Client: An arginine juts from a helix of this acylphosphatase, beside an exposed strand, and I have an antibody Fv aimed at that patch.

The target is: MRHFDIQVYGRVQGVGFRFAARKEARKLGLRGWVSNEMDGSVRAAVEGPEDRCYAFIRWCRQGPGYSWVERIEIGEASCRGLGVFSIR

The starting heavy and light chains are: VH: EVQLVESGGGLVQPGGSLRLSCAASGFTFSISYLHWVRQAPGKGLEWVAYILDDGSGQSYADSVKGRFTISADTSKNTAYLQMNSLRAEDTAVYYCAREAVIQTYGRLTVLLNAMGYWGQGTLVTVSS VL: DIQMTQSPSSLSASVGDRVTITCRASQSNGFFLAWYQQKPGKAPKLLIYSAKYLASGVPSRFSGSRSGTDFTLTISSLQPEDFATYYCQQGYGDTYTFGQGTKVEIK

Here is the predicted structure of the unmutated complex.
Amino acid sequence: MRHFDIQVYGRVQGVGFRFAARKEARKLGLRGWVSNEMDGSVRAAVEGPEDRCYAFIRWCRQGPGYSWVERIEIGEASCRGLGVFSIR
Amino acid sequence: EVQLVESGGGLVQPGGSLRLSCAASGFTFSISYLHWVRQAPGKGLEWVAYILDDGSGQSYADSVKGRFTISADTSKNTAYLQMNSLRAEDTAVYYCAREAVIQTYGRLTVLLNAMGYWGQGTLVTVSS
Amino acid sequence: DIQMTQSPSSLSASVGDRVTITCRASQSNGFFLAWYQQKPGKAPKLLIYSAKYLASGVPSRFSGSRSGTDFTLTISSLQPEDFATYYCQQGYGDTYTFGQGTKVEIK
Repeated sequence: MRHFDIQVYGRVQGVGFRFAARKEARKLGLRGWVSNEMDGSVRAAVEGPEDRCYAFIRWCRQGPGYSWVERIEIGEASCRGLGVFSIR
Repeated sequence: EVQLVESGGGLVQPGGSLRLSCAASGFTFSISYLHWVRQAPGKGLEWVAYILDDGSGQSYADSVKGRFTISADTSKNTAYLQMNSLRAEDTAVYYCAREAVIQTYGRLTVLLNAMGYWGQGTLVTVSS
Repeated sequence: DIQMTQSPSSLSASVGDRVTITCRASQSNGFFLAWYQQKPGKAPKLLIYSAKYLASGVPSRFSGSRSGTDFTLTISSLQPEDFATYYCQQGYGDTYTFGQGTKVEIK
């Protein structure tokens, strides 16, 4: 069980990113959340098996079809017991 | 310091096979792509393939699909390029390259689609 | 796949000159673009990422810009160490493409 904080920069808001991220995270069985940030980025937190967390991060690199991902920031932290993956 | 060292180049006949290695060191956490890029003598750069560090995803240029296979061994921190059915036009210096990564205060930033680290290259010559 | 058309293929310039190199993407706006410098017998070196940001350790005389599908690398005052071949590169989705290169030679 691992916990990753993720921040995705680029053209990532207003392109369905959060809805697509929730669908992908739930498909992967991950707990956590995704949120739009005031700086135009998307933040997410994921908890689950390492391979599933990496798959989600890889998905974030591509984003949904109208997104343009410029860079991604990743940090690891202790598990917090996050709930069912939700949009905030 | 990130360091990439290619090996396995050499002379091979058309139709033959060769396996290149790229040994990587000097990074701690990675969700980055490792690329192979080739350069024929006197010519420009041509992207060949990428793989994610964990081996979970890869892509190939059309010119090599079906003939080349990229793989990774995360326990050895090494990527491989298996080249089969080699042709004269595959003659080139082969570089491995990795996306640039900035690490600050336990945070990792991957600069997507920008190859910030390069090896020195290994020469592959396909000739009778 | 996206094609990158780089121009000019070569140019001659003197130390101190302002040099401009362009790349045009064959389709759609807003894709990543990187610029590389390569000297003979050496691996390429990243100069610019995301069209406009300097890579670590790159002198401020280098700059990049974007207008739609047109991308520009500018060297504001050419130095002796800048004589090299320059490549643009895009990456989007699963594929990567380099421009044909621009050789910058001493006049």

How do they meet?

Consultant: Every structure and outcome here comes from a prediction model, and none from an assay. Numbering runs sequentially along each chain, and residues not marked heavy or light are the target's. Your arginine, Arg61, forms a salt bridge with heavy Glu99. Heavy CDR-H3 pairs backbone to backbone with the strand at Glu70, Ile72 and Ile74. Heavy CDR-H1 and CDR-H2 lie against the helix, while the light chain meets Trp68, Val69 and Glu70.

Client: What does heavy Leu112Glu, in CDR-H3, do?

Consultant: It is predicted to diminish binding. The leucine packs against Arg61, Val69, Glu70 and Arg71, and its backbone bonds to Glu70. The mutant has no reliable pose, perhaps because a negative charge is costly in a sheltered spot near Glu70.

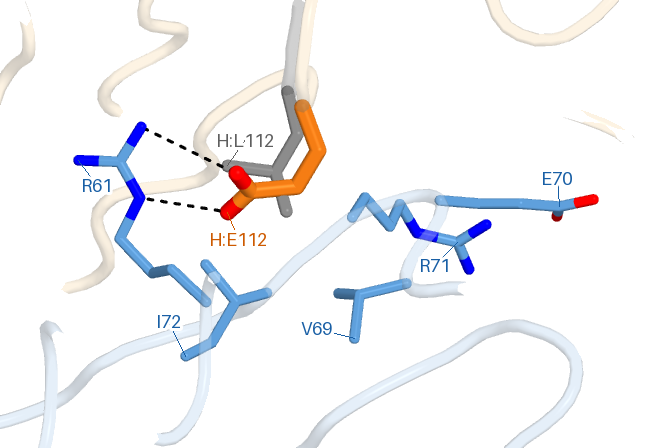
Heavy Leu112Glu near Arg61 and Val69 to Ile72, with the old side chain gray, the new one orange and target residues blue. In every panel, a dashed line is a polar contact in that particular model; the text counts only contacts that most of the models share.

Client: And heavy Leu112Glu with light Phe31Pro?

Consultant: That also scores below the start. Light Phe31, in CDR-L1, has no consistent target contact, and the mutant's placement is again uncertain. The glutamate could account for this, so we learn little about the proline.

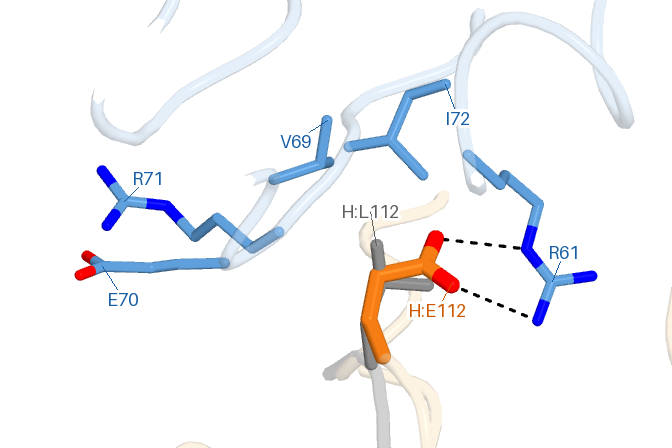
Heavy Leu112Glu beside Arg61, Val69, Glu70, Arg71 and Ile72.

Client: How about heavy Phe29Arg with heavy Leu112Ile?

Consultant: The pair is predicted to be damaging. Heavy Phe29 normally rests on Phe4, Tyr54 and Ile74, a greasy patch that probably suits arginine poorly. Isoleucine also branches closer to the backbone than leucine. With no dependable pose, I cannot separate the effects.

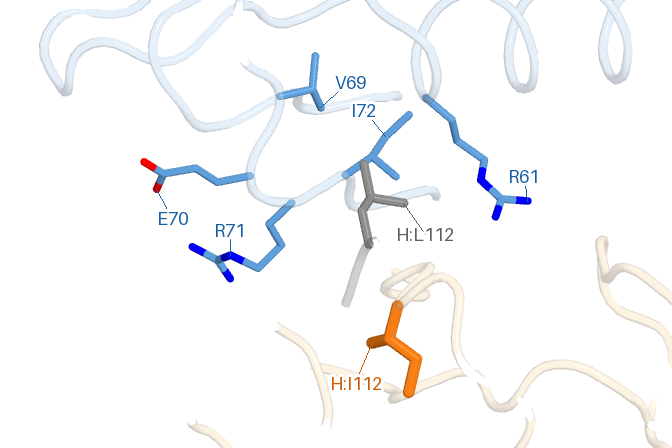
Heavy Leu112Ile with Arg61 and Val69 to Ile72.

Client: What about heavy Ile31Val and heavy Val110Ile?

Consultant: They are predicted to boost binding, giving a new running best. Heavy Val31 keeps the backbone bond to Arg61 and the packing on Ile57, and adds Tyr54 and Arg58, so the smaller residue may settle better against the helix. Heavy Ile110 preserves the backbone pairing with Ile72, while heavy Leu112 loses Arg71. Either mutation could supply the gain.

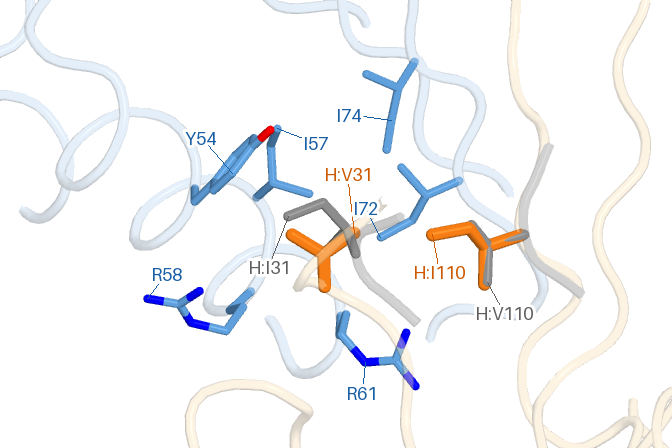
Heavy Ile31Val and Val110Ile among Tyr54, Ile57, Arg58, Arg61, Ile72 and Ile74.

Client: Suppose we add heavy Leu111His and heavy Asn113Phe?

Consultant: This mutant scores far below the running best and cannot be placed with confidence. Heavy Leu111 packs on Arg71, and heavy Asn113 only grazes Val69. Rings at these positions may disturb the loop that follows the strand.

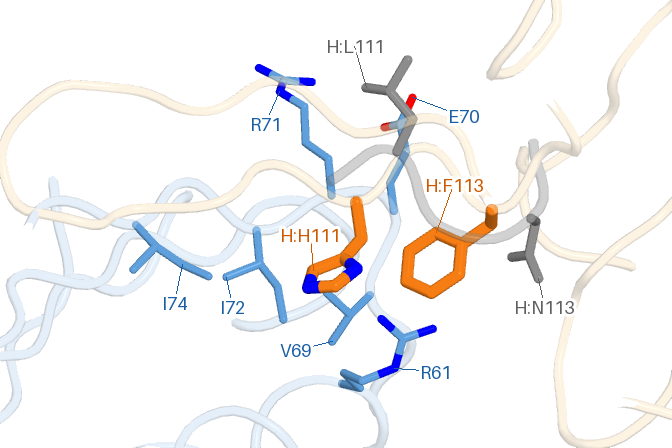
Heavy Leu111His and Asn113Phe laid onto the earlier pose, near Arg61, Val69 to Ile72, and Ile74.

Client: Heavy Leu52Asp with light Phe32Ile?

Consultant: The combination is predicted to be tolerated, with no clear change, so the running best stands. Heavy position 52, in CDR-H2, goes from packing on Arg58 to brushing it, without forming a salt bridge. Light position 32 keeps Glu70 but gives up Gly10 and Trp68, suggesting its ring is dispensable.

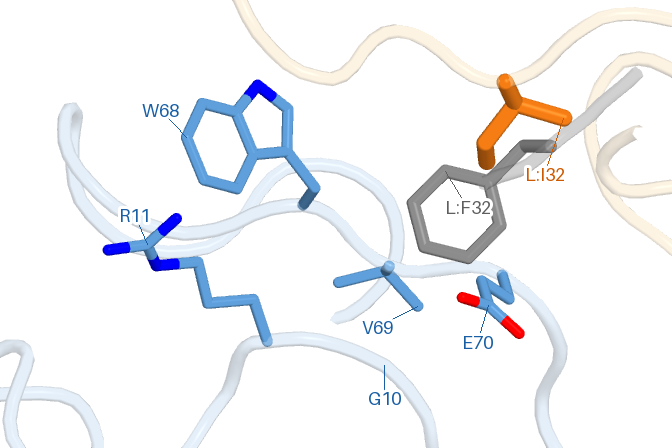
Light Phe32Ile beside Gly10, Arg11, Trp68, Val69 and Glu70.

Client: How do heavy Asn113Tyr and light Ser50Gly fare?

Consultant: They are predicted to diminish binding. The tyrosine, like the asparagine, hardly reaches Val69. Glycine removes the serine's hydrogen bond and packing with Glu70, and heavy Leu112 loses Arg61. Contacts are plausibly being surrendered for no return.

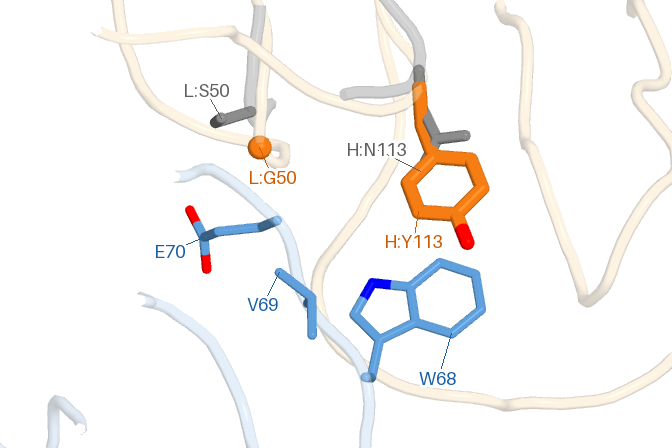
Light Ser50Gly and heavy Asn113Tyr near Trp68, Val69 and Glu70.

Client: What happens with heavy Leu112Gln and light Phe32Leu?

Consultant: This mutant scores above the running best and replaces it. Glutamine retains the leucine's contacts and adds hydrogen bonds to Arg61, including its backbone. Unlike glutamate, the neutral amide can donate as well as accept, which may explain their different fates. Light Leu32 holds only Glu70. Heavy Ile110 now packs on Arg61 and Ile72, as heavy Tyr33 eases off Arg61. Neither mutation is isolated.

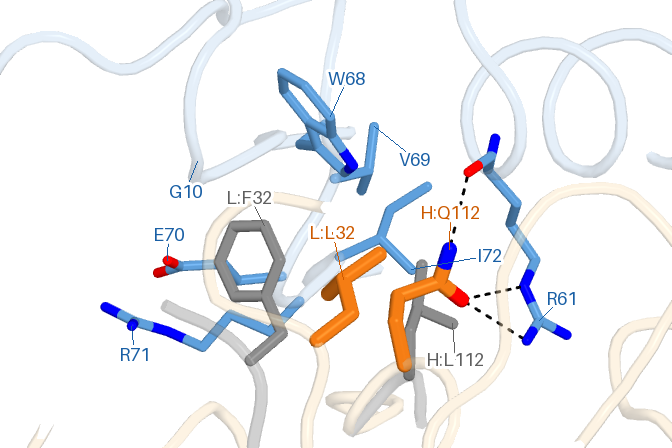
Heavy Leu112Gln and light Phe32Leu with Gly10, Arg61 and Trp68 to Ile72.

Client: And light Phe31Pro alone?

Consultant: It is predicted to be advantageous and is carried forward. The phenylalanine only skims Glu70, whereas proline packs on Trp68 and Glu70, though heavy Arg107 loses packing on Glu73. Proline often sits well against aromatic rings and may stiffen the loop. Its earlier poor showing probably reflects the accompanying glutamate.

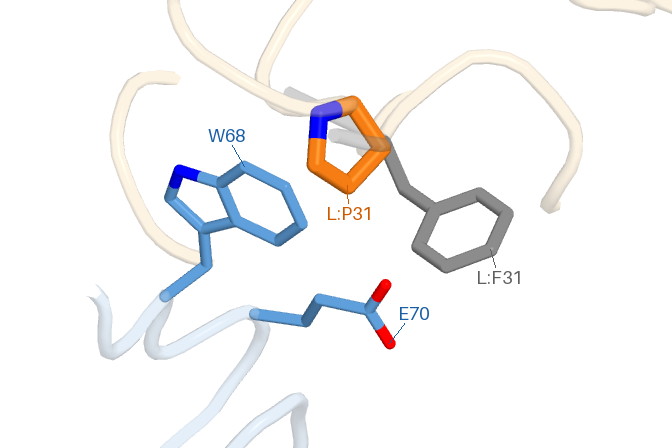
Light Phe31Pro next to Trp68 and Glu70.

Client: Heavy Tyr33Glu with light Leu32Arg?

Consultant: The prediction is heavily damaging. Heavy Tyr33 brushes Arg61 and Gln62, and its replacement merely brushes Arg61. Light Arg32 trades packing on Glu70 for glancing contact with Arg61 and Val69. Neither new charge finds a salt bridge, so both may shed water without compensation.

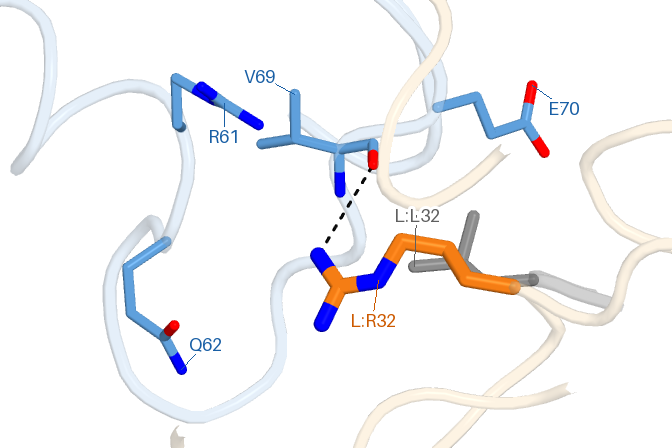
Light Leu32Arg near Arg61, Gln62, Val69 and Glu70.

Client: What of heavy Glu99Trp and heavy Gln112Tyr?

Consultant: Together they are predicted to diminish binding sharply, leaving no trustworthy pose. They remove both the salt bridge and the amide that hold Arg61, and the large rings probably crowd it.

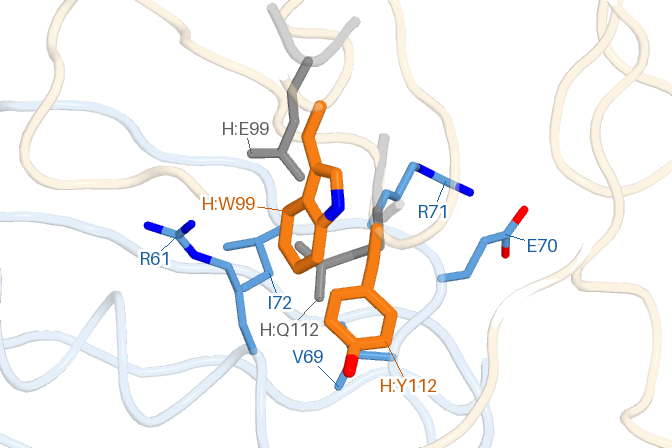
Heavy Gln112Tyr and Glu99Trp around Arg61 and Val69 to Ile72.

Client: Heavy Thr109Phe with heavy Ile110Glu?

Consultant: That scores far below the running best, with the pose unresolved. Heavy Thr109 lies on Arg71 and Glu73, while heavy Ile110 packs on Arg61 and Ile72 and pairs with the latter's backbone. Both are beta-branched, a shape that favors strands, so replacing them may undermine the pairing.

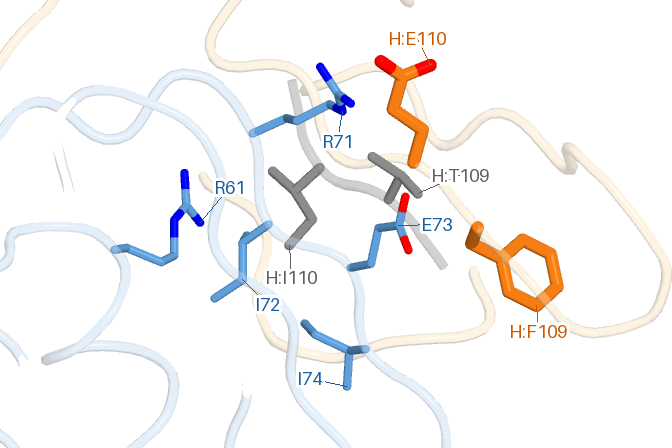
Heavy Ile110Glu and Thr109Phe laid onto the earlier pose, by Arg61 and Arg71 to Ile74.

Client: What about heavy Ser32Leu, Leu108Val and Leu111Ile together?

Consultant: They are predicted to boost binding and become the running best. Their contacts hardly change: heavy position 32 grazes Arg61, 108 pairs with Ile74, and 111 rests on Arg71. Elsewhere, heavy Val31 regains packing on Arg58, heavy Arg107 nears the like-charged Arg43, and light Ser50 loses packing on Glu70. This does not clearly explain the gain, though beta-branching might steady the strand pairing.

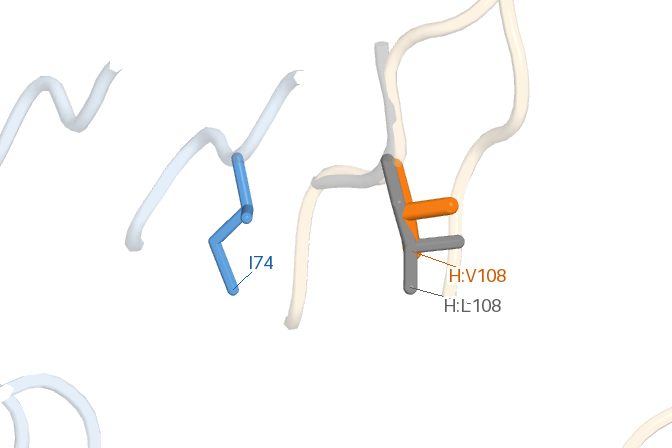
Heavy Leu108Val beside Ile74.

Client: And heavy Leu52Asp with light Leu32Gln?

Consultant: The mutant scores below the running best. Light Gln32 keeps Glu70, adds Trp68 and bonds to the Val69 backbone, and light Ser50 regains Glu70. Heavy Asp52 again loosens contact with Arg58, which forms a salt bridge with heavy Asp53. Meanwhile heavy Ser30 leaves Tyr54, and heavy Val31 leaves Ile57 and Arg58. Lost helix packing may outweigh the gains, but the aspartate appeared in a tolerated pair, so I cannot blame it alone.

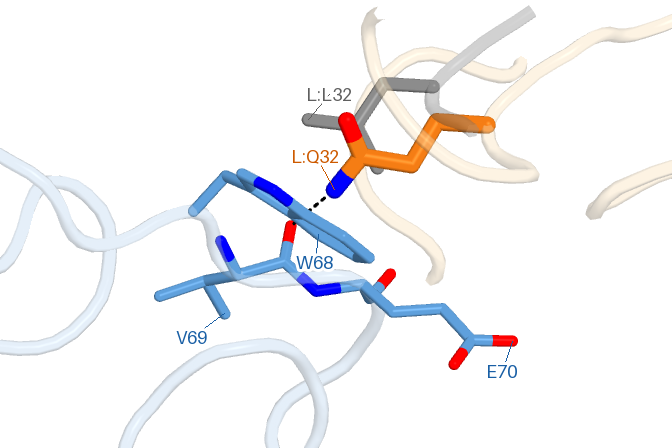
Light Leu32Gln with Trp68, Val69 and Glu70.

Client: Heavy Val108Ile with heavy Gln112Asn?

Consultant: They are predicted to leave binding about level, and the running best stays. Isoleucine maintains the pairing with Ile74. The shorter amide keeps its hydrogen bonds and adds the Val69 backbone, but stops packing on Arg61 and Glu70. Light Leu32 picks up Trp68, and light Ser50 picks up Glu70, so the changes may balance.

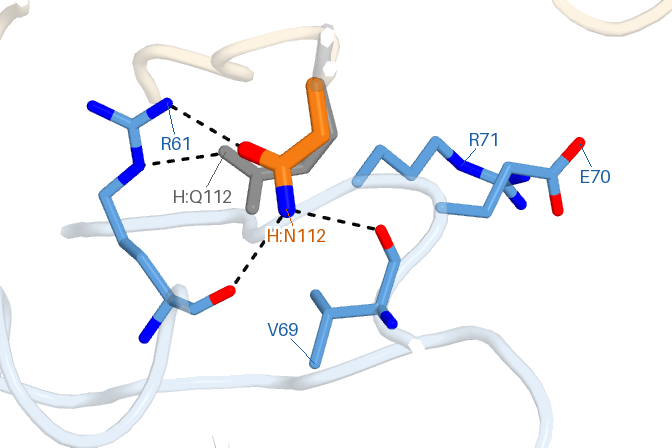
Heavy Gln112Asn near Arg61, Val69, Glu70 and Arg71.

Client: How about heavy Tyr33Lys and heavy Leu52Tyr?

Consultant: The pair is predicted to be advantageous and is kept. Heavy Tyr52 packs on Arg58 as the leucine does, offering an aromatic face that suits arginine, and heavy Ser56 gains a hydrogen bond to Arg58. Heavy Lys33 replaces a faint contact with a like charge near Arg61, which hardly explains a gain. The tyrosine is the likelier contributor, but that is inference.

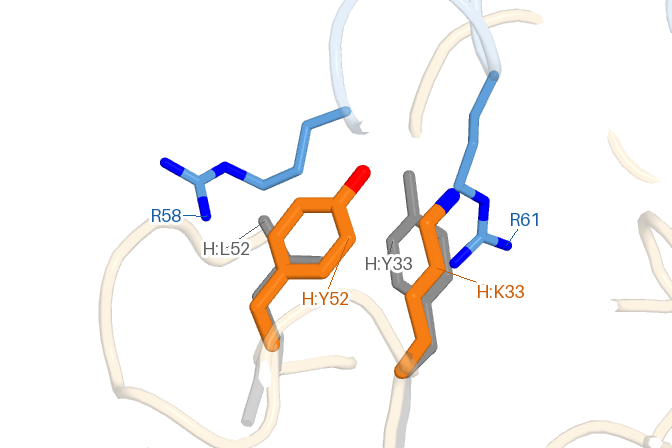
Heavy Tyr33Lys and Leu52Tyr beside Arg58 and Arg61.

Client: Which design is best overall?

Consultant: That one, which scores far above the start and has a confidently predicted interface. It carries heavy Ile31Val, Ser32Leu, Tyr33Lys, Leu52Tyr, Leu108Val, Val110Ile, Leu111Ile and Leu112Gln, plus light Phe31Pro and Phe32Leu.

Its sequences are: VH: EVQLVESGGGLVQPGGSLRLSCAASGFTFSVLKLHWVRQAPGKGLEWVAYIYDDGSGQSYADSVKGRFTISADTSKNTAYLQMNSLRAEDTAVYYCAREAVIQTYGRVTIIQNAMGYWGQGTLVTVSS VL: DIQMTQSPSSLSASVGDRVTITCRASQSNGPLLAWYQQKPGKAPKLLIYSAKYLASGVPSRFSGSRSGTDFTLTISSLQPEDFATYYCQQGYGDTYTFGQGTKVEIK

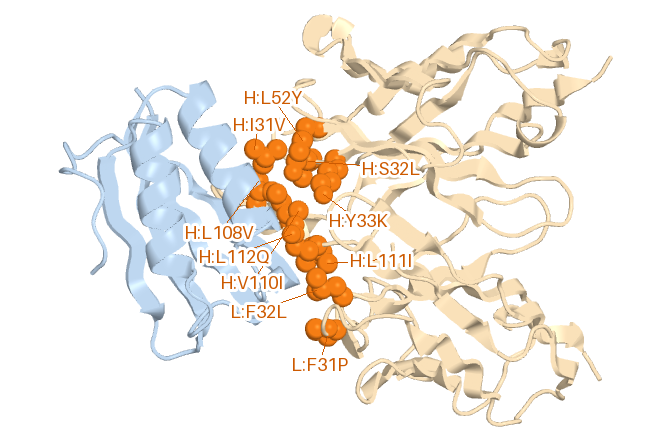
The whole final complex, with the target pale blue, the binder pale orange and side chains that differ from the start as orange spheres.

Client: So what does this target want?

Consultant: The predictions favor beta-branched residues at heavy 108 to 111, in the stretch that pairs with the target's strand. Around Arg61, they favor glutamate at heavy 99 and a neutral amide at heavy 112. Along the helix, they favor heavy Phe29 on Tyr54 and Ile74, a compact hydrophobic residue at heavy 31, and heavy Tyr52 on Arg58, supported by heavy Asp54 and Ser56. Heavy Arg107 bridges to Glu73, and light Pro31 and Leu32 cover Trp68 and Glu70.

They disfavor glutamate at heavy 112. On the weaker evidence of paired mutations, they also argue against rings in heavy 109 to 113, charges at heavy 29, heavy 110 or light 32, and losing heavy Glu99 or light Ser50.